# Fitting a nanobody to a Vibrio signal-transduction protein

A surface that mixes hydrophobic side chains with lysines and arginines poses a double problem: a binder must cover the nonpolar parts while leaving the charges access to water or a polar partner. Such a surface spans helices and a loop of this target, a sequence from a predicted Vibrio signal-transduction protein containing cAMP-binding and CBS domains. Every structure here, and every gain, loss or lack of change, is computed rather than measured.

Target sequence: MVLEKTGENKKTLDIKKYAINLIIDLARIYGLAVECDSSNTEERFTRANERGMLSEDAYKNILNTYQYILMFRQHHQLEALKKGEEPDNHINPDSFGSFERGNLKDAFRIISSLQEAAKVRFAGRM

Starting nanobody: QVQLQESGGGLVQAGGSLRLSCAASGTIFELLSSGWYRQAPGKEREFVATIYISGDTDYADSVKGRFTISRDNAKNTVYLQMNSLKPEDTAVYYCAVDDILDWGSAGEYPYWGQGTQVTVSS

Predicted starting complex, target first:
Amino acid sequence: MVLEKTGENKKTLDIKKYAINLIIDLARIYGLAVECDSSNTEERFTRANERGMLSEDAYKNILNTYQYILMFRQHHQLEALKKGEEPDNHINPDSFGSFERGNLKDAFRIISSLQEAAKVRFAGRM
Amino acid sequence: QVQLQESGGGLVQAGGSLRLSCAASGTIFELLSSGWYRQAPGKEREFVATIYISGDTDYADSVKGRFTISRDNAKNTVYLQMNSLKPEDTAVYYCAVDDILDWGSAGEYPYWGQGTQVTVSS
Repeated sequence: MVLEKTGENKKTLDIKKYAINLIIDLARIYGLAVECDSSNTEERFTRANERGMLSEDAYKNILNTYQYILMFRQHHQLEALKKGEEPDNHINPDSFGSFERGNLKDAFRIISSLQEAAKVRFAGRM
Repeated sequence: QVQLQESGGGLVQAGGSLRLSCAASGTIFELLSSGWYRQAPGKEREFVATIYISGDTDYADSVKGRFTISRDNAKNTVYLQMNSLKPEDTAVYYCAVDDILDWGSAGEYPYWGQGTQVTVSS
């Protein structure tokens, strides 16, 4: 069956592509580095922290960011279902108040910061 | 902080073409939207074209069919291909962008270039 999307994606952001998938990839990298047997994203970060590969601050920040983004996506998809619309991963930052826009920007900054840390720590392995 | 550098402006005869470039540098996560604006002497700055992270585009009615906005994500560079130029296209052309880490409302970009002059002679 052909996958069809409707609606406008002009100034919209794919939160799965630009947040969720990036966090999952970071968890995979850190999990492999500490030989974590679980495929669970949160467990991978927890093991990395326990084994000193991920600082307490970085661990808390990325875990809280992941939980926030998942909750944000869930609310977005629930709102689409309430309107009888097909849920997707595209959000429009212009539709949110300054508080939620700030939280989203902070979330992206935390993801970006951990990506940079991973590049430094695992040079040539990424 | 994002820095923008426009290039490609100049003098051209009516009916001619120019290609403007806008190279973005500095701390960039991913460009969310990129646009071109222009200001002729004695007039207010006006919208020309926008390209979004999705690849969708918007154009001012006055340039539709003649101008094409595009981007090269690997270079963080935005282009404006201007064909069938008219004397009324004469203006300073400004590039504006926002990034996922720092975005503004529609038409209120946080980062602007210094502009490049386009002059179309009769």

Numbering runs sequentially along each chain. At the start, the nanobody's binding loops CDR1 and CDR2 reach target Lys10, Lys11, Tyr18 and Leu22, while CDR3 lays Ile100, Leu101 and Trp103 around target Phe108 and Lys105.

## Trial 1: Ile53 to Leu, Asp58 to Pro, Ser105 to Pro

Together, these substitutions are predicted to be helpful, and the variant becomes the running best. In CDR2, Leu53 keeps isoleucine's contact with target Tyr18, while Pro58 gives up a salt bridge to target Lys10. In CDR3, position 105 trades a glancing contact with target Asp94 for one with Arg101. The contacts do not explain the gain, though proline may usefully stiffen the backbone.

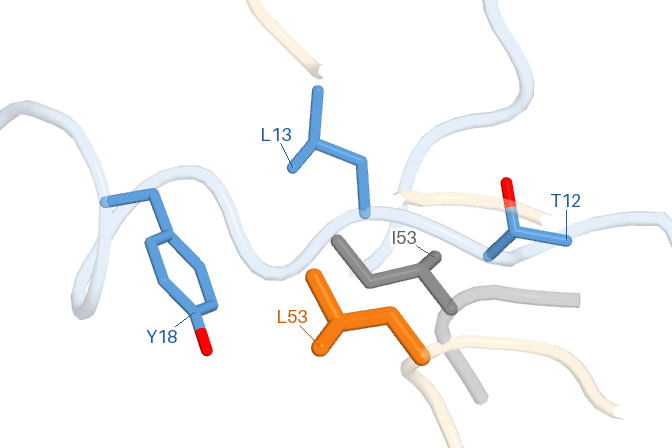
Ile53 to Leu, with the old side chain gray, the new one orange, and target Thr12, Leu13 and Tyr18 blue. In every panel, a dashed line is a polar contact in that particular model; the text goes by what most predictions agree on, which may be fewer bonds.

## Trial 2: Asp98 to Glu, Asp102 to Thr

The modelled interaction gets much weaker with this CDR3 pair. In the running best, Asp98 forms a salt bridge with target Lys5 and Asp102 grazes target Lys105; the variant cannot be placed reliably. Removing an acid near a basic surface may be costly, but neither substitution is tested alone.

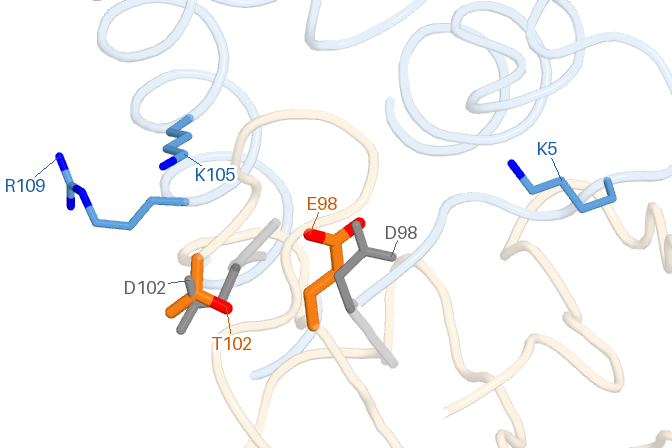
Asp98 to Glu and Asp102 to Thr, with target Lys5, Lys105 and Arg109.

## Trial 3: Ile100 to Thr, Leu101 to Val, Gly107 to Thr

The predicted effect of these CDR3 substitutions is strongly negative, and no dependable complex emerges. Ile100 and Leu101 ordinarily share target Phe108, with Ile100 also reaching Leu13 and Tyr18, whereas Gly107 makes only faint contacts. A polar threonine and a shorter valine plausibly cover the hydrophobic patch less well.

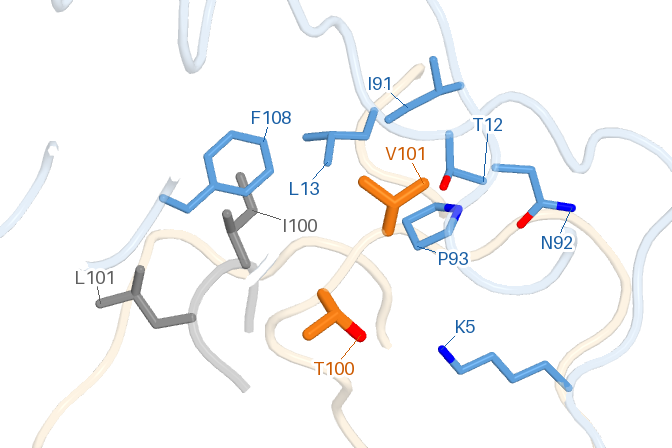
Leu101 to Val and Ile100 to Thr, laid onto the earlier pose near target Leu13, Pro93 and Phe108.

## Trial 4: Leu101 to Ile, Gly107 to Leu

This CDR3 pair is predicted to be very harmful. Leu101 rests against target Phe108, Arg109 and Ser112, but the variant's contacts are uncertain. Isoleucine is similarly hydrophobic and branches closer to the backbone, so shape may matter. Alternatively, the loop may need glycine's flexibility at 107.

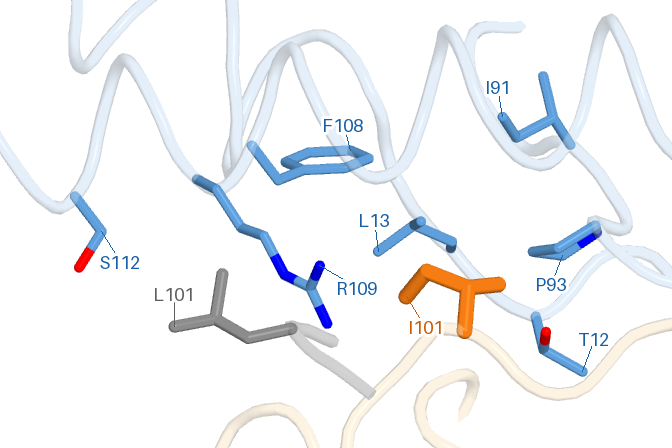
Leu101 to Ile, laid onto the earlier pose near target Phe108, Arg109 and Ser112.

## Trial 5: Ala106 to Gly, Tyr109 to Leu

Changing these later CDR3 positions greatly weakens the modelled interaction and leaves the binder's placement unresolved. Binder Tyr109 lies against target Lys5 in the running best, and Ala106 brushes target Asp94 and Arg101. Losing an aromatic face beside the lysine, or loosening the loop with glycine, could be responsible.

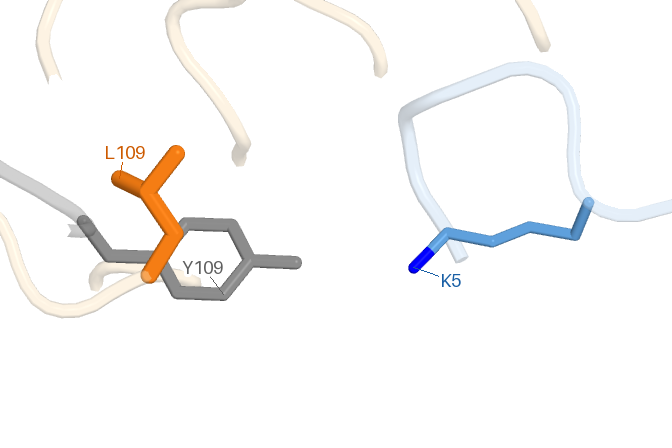
Binder Tyr109 to Leu beside target Lys5.

## Trial 6: Leu53 to Ile, Leu101 to Tyr

The predicted effect is sharply negative, with no trustworthy arrangement of the partners. Isoleucine at 53 already meets target Tyr18 in the starting design, so suspicion falls on position 101. A large ring with a hydroxyl may fit poorly where leucine sits among target Phe108, Arg109 and Ser112.

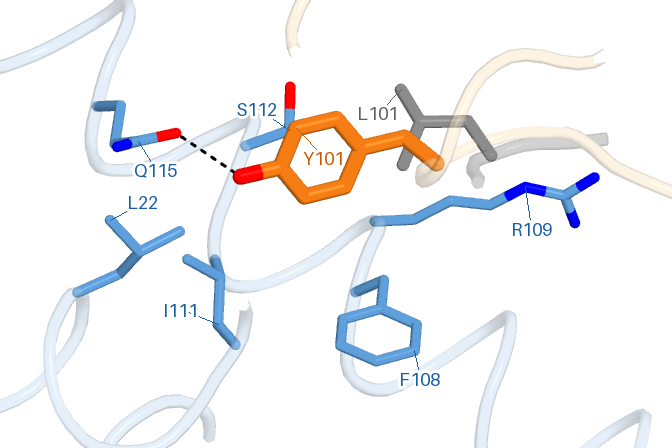
Leu101 to Tyr among target Leu22, Phe108, Arg109 and Ser112.

## Trial 7: Phe29 to Tyr, Glu30 to Tyr

The modelled interaction gets stronger, and both CDR1 tyrosines are carried forward. Tyr29 keeps target Ser112, loses Leu22 and gains a hydrogen bond to Gln115. Tyr30 meets target Tyr18 as glutamate did, perhaps offering that ring a broader nonpolar partner. Binder Ser54 also gains hydrogen bonds to the target backbone at Lys11 and Thr12, so the benefit may extend beyond CDR1.

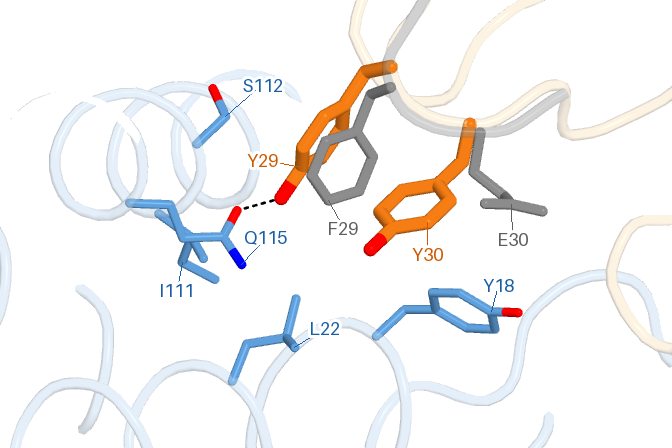
Phe29 to Tyr and Glu30 to Tyr, with target Tyr18, Leu22, Ser112 and Gln115.

## Trial 8: Tyr30 to Phe, Gly104 to Gln

These substitutions are predicted to be severely harmful. In the running best, Tyr30 contacts target Tyr18, and the backbone of Gly104 in CDR3 hydrogen-bonds to target Arg101. The variant has no reliable geometry. Since phenylalanine preserves the ring, a disturbed backbone at 104 is a reasonable guess, though the lost hydroxyl may also count.

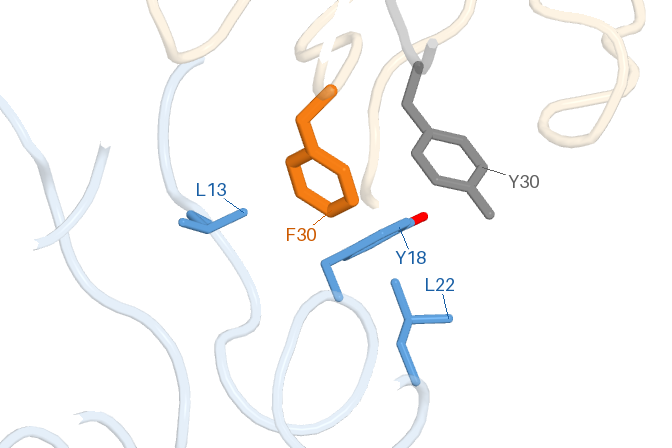
Tyr30 to Phe near target Leu13, Tyr18 and Leu22.

## Trial 9: Leu53 to Ile, Ala106 to Pro

Here the modelled interaction becomes far weaker, and the docking is uncertain. Beforehand, Leu53 touches target Tyr18 and Ala106 leans on target Arg101. Both replacements remain nonpolar, and these contacts offer no clear explanation.

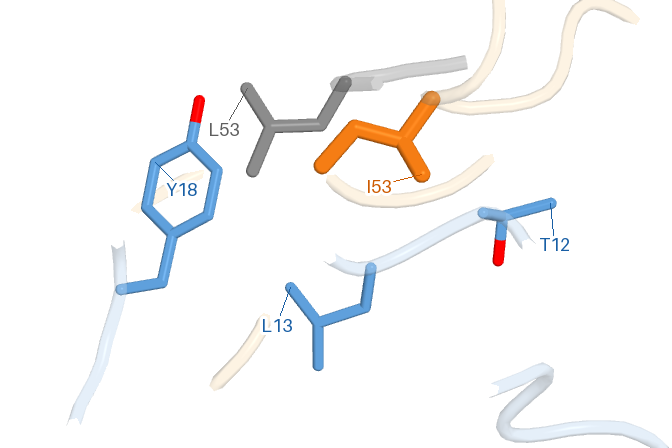
Leu53 to Ile near target Thr12, Leu13 and Tyr18.

## Trial 10: Leu53 to Phe, Ser54 to Pro, Gly104 to Lys

A large negative effect is predicted, without a credible bound structure. Proline has neither a hydroxyl nor a backbone NH, so it probably disrupts Ser54's hydrogen bonding to target Lys11 and Thr12. Phenylalanine adds bulk beside target Tyr18, and lysine brings positive charge toward target Arg101. Any of these could contribute.

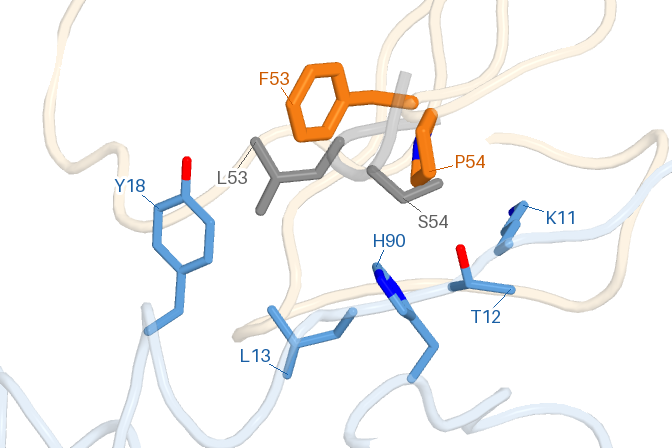
Ser54 to Pro and Leu53 to Phe, with target Lys11, Thr12, Leu13 and Tyr18.

## Trial 11: Tyr29 to Phe, Leu32 to Ser

This CDR1 pair is predicted to do substantial harm, and the binder finds no settled position. Phenylalanine lacks the hydroxyl available for bonding to target Gln115, while serine removes the nonpolar bulk that Leu32 sets against target Thr12 and Leu13. Earlier designs accommodate Phe29, which makes Ser32 the likelier cause.

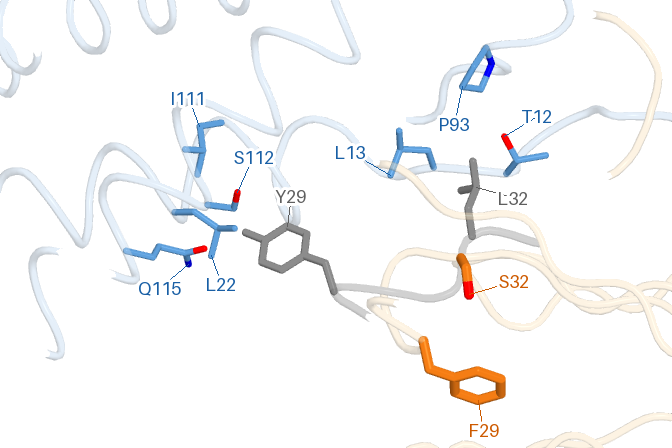
Tyr29 to Phe and Leu32 to Ser, laid onto the earlier pose near target Thr12, Leu13 and Gln115.

## Trial 12: Leu53 to Ile, Asp98 to Glu, Ala106 to Arg

The predicted effect is positive, and all three enter the running best. Ile53 reaches target Leu13 as well as Tyr18. Glu98 keeps the salt bridge to target Lys5, although it approaches the like charge of target Asp94. Arg106 retains contact with target Arg101, lies against Asp94 and hydrogen-bonds to that residue's backbone. Binder Gly107 also gains a bond to Asp94, while Ser54 loses its bond to target Lys11.

The new bonds around Asp94 may drive the gain. Ile53 and Glu98 both appear in earlier losing variants, so a poor combination need not condemn each member.

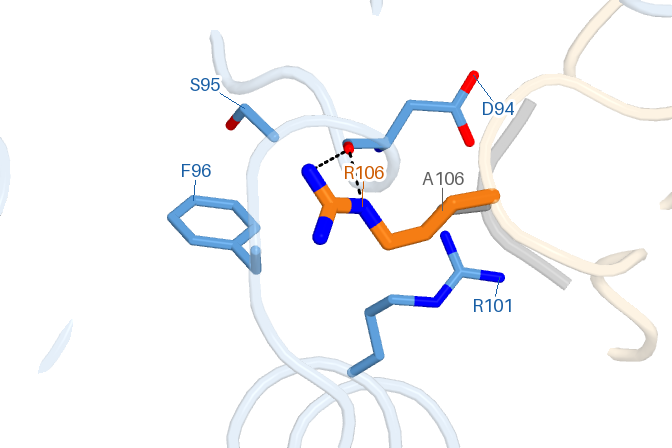
Ala106 to Arg beside target Asp94, Ser95, Phe96 and Arg101.

## Trial 13: Pro58 to Asp, Arg106 to Pro

The pair is predicted to be harmless but brings no clear gain, so the running best stands. Asp58 restores the salt bridge to target Lys10 and bonds to the backbone of target Gly7. Pro106 still touches target Asp94 but loses arginine's hydrogen bond, and binder Gly104 loses its bond to target Arg101. Gains in CDR2 may offset losses in CDR3.

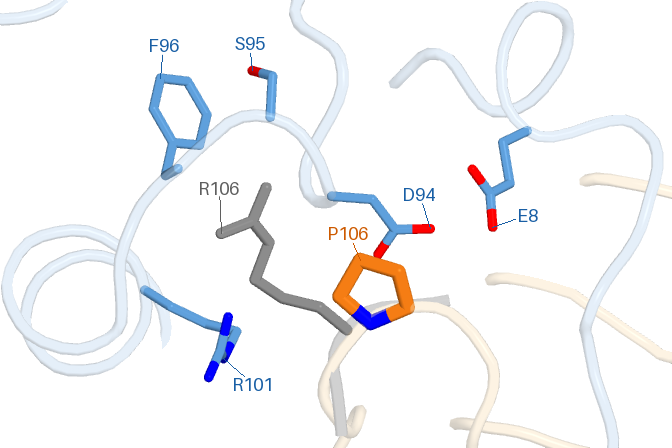
Arg106 to Pro near target Glu8, Asp94 and Arg101.

## Trial 14: Pro58 to Asp, Ile100 to Leu

The modelled interaction strengthens, and both substitutions are kept. Where proline makes no lasting contact, Asp58 pairs with target Lys10. Leu100 retains target Leu13 and Phe108 but releases Tyr18. The binder shifts, and its Tyr29 leaves target Gln115 to lie against Leu22 and Phe108 and bond to the backbone of Tyr18. Charge pairing and rearranged hydrophobic packing may both help.

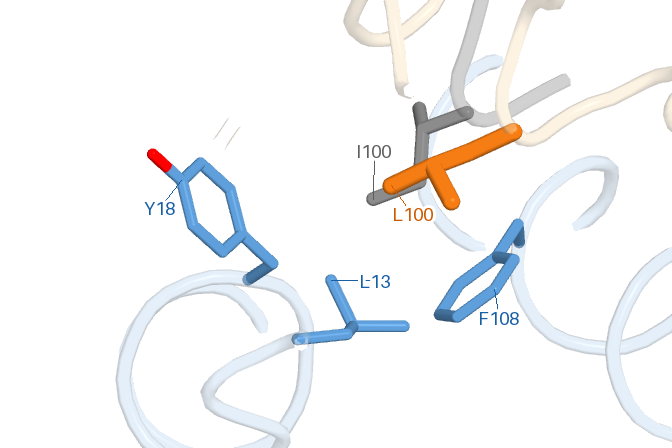
Ile100 to Leu among target Leu13, Tyr18 and Phe108.

## Trial 15: Leu32 to Phe, Asp56 to Thr

These CDR1 and CDR2 substitutions have a strongly negative predicted effect. Leu32 normally meets target Lys11 and Pro93, and Asp56 meets target Lys10. The variant docks differently, with Phe32 on target Tyr68 and Thr56 bonding to target Asp106 and Arg109. Extra bulk at 32 or lost charge at 56 may disfavor the previous fit.

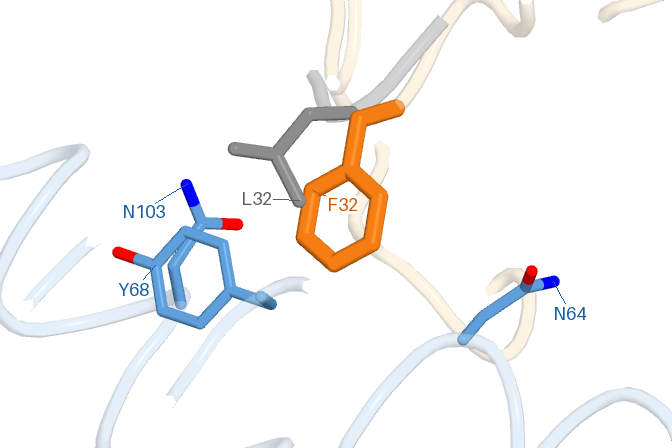
Leu32 to Phe, with the old binder laid onto the new pose near target Asn64, Tyr68 and Asn103.

## Trial 16: Tyr30 to Ser, Arg106 to Ser

With two serines, the modelled interaction is much weaker and its geometry undetermined. Tyr30 covers target Tyr18 and Leu22 in the running best, while Arg106 rests on target Asp94. Serine is probably too small to replace the ring; small size alone seems less troubling at 106, where earlier designs carry alanine.

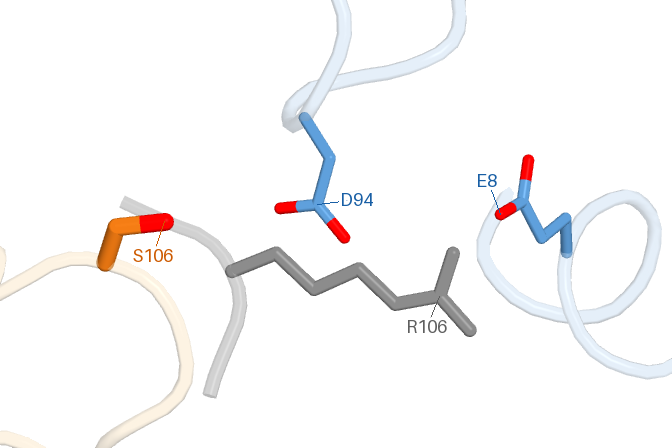
Arg106 to Ser, laid onto the earlier pose near target Glu8 and Asp94.

## Trial 17: Tyr52 to Leu, Pro105 to Trp

This combination is predicted to be highly harmful, leaving no convincing complex. Tyr52 in CDR2 lies along target Lys10 and Lys11, and Pro105 meets target Arg101. Leucine may support the lysine chains less well than a flat ring, or tryptophan may crowd CDR3.

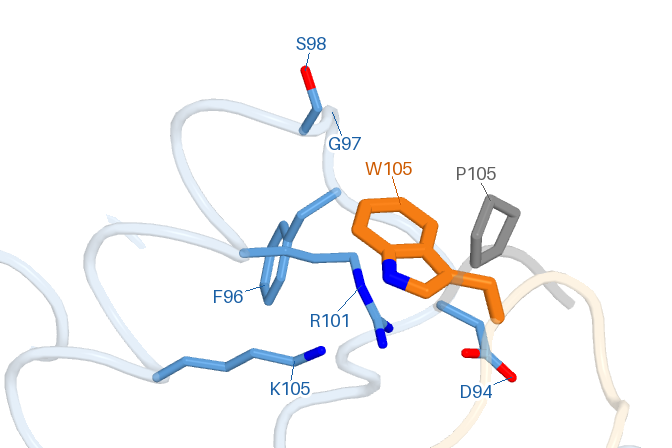
Binder Pro105 to Trp near target Asp94, Arg101 and Lys105.

## Trial 18: Tyr29 to Lys, Tyr52 to Asn, Asp102 to Glu

The modelled interaction weakens greatly, and the binder shifts. Lys29 bonds to target Gln115 but abandons tyrosine's contacts with Leu22, Phe108, Ile111 and Ser112. Asn52 meets target Thr12 instead of Lys10 and Lys11, and position 102 stays peripheral. The lost aromatic packing is the likeliest explanation.

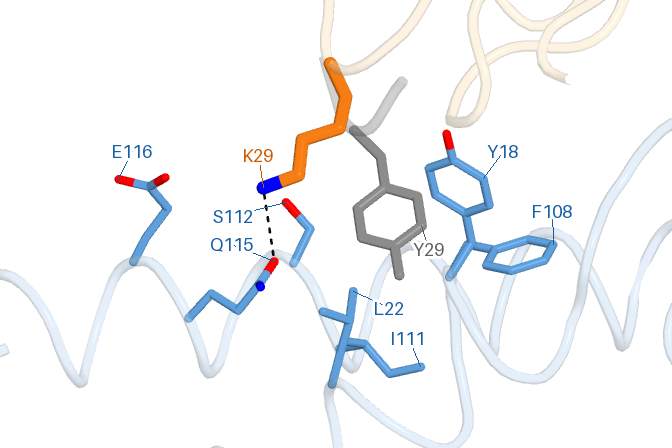
Tyr29 to Lys among target Leu22, Phe108, Ile111 and Gln115.

## The resulting design and what the target favors

The best design is that of trial 14, with a modelled interaction far stronger than at the start and a confidently predicted interface. It carries Tyr29, Tyr30, Glu98, Leu100, Pro105 and Arg106, while positions 53 and 58 have returned to their starting residues.

Final sequence: QVQLQESGGGLVQAGGSLRLSCAASGTIYYLLSSGWYRQAPGKEREFVATIYISGDTDYADSVKGRFTISRDNAKNTVYLQMNSLKPEDTAVYYCAVEDLLDWGPRGEYPYWGQGTQVTVSS

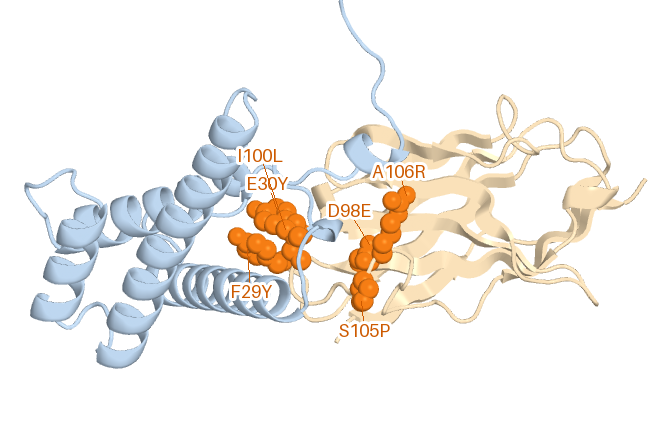
The final complex, with the target pale blue, the binder pale orange and side chains that differ from the start as orange spheres.

The predictions favor a hydrophobic center. Binder tyrosines at 29 and 30 cover the region around target Tyr18 and Leu22, while leucine or isoleucine at 100, Leu101 and Trp103 surround target Phe108. Trp103 is never varied, so its role is inferred from contacts alone. Leucine suits binder position 32, and either leucine or isoleucine suits 53.

Around that center, the predictions favor acids at binder positions 58 and 98 for target Lys10 and Lys11, an aromatic ring at 52 alongside those lysines, and a hydrogen-bonding serine at 54. Binder Pro105 and Arg106 meet target Arg101 and Asp94, although 106 accepts other residues in some settings.

The predictions disfavor small polar residues at binder positions 30, 32 and 100, loss of the rings at 29 and 52, and replacement of Leu101, Gly104 or Gly107. Each warning rests on substitutions made in combination, so the blame at any single position remains an inference.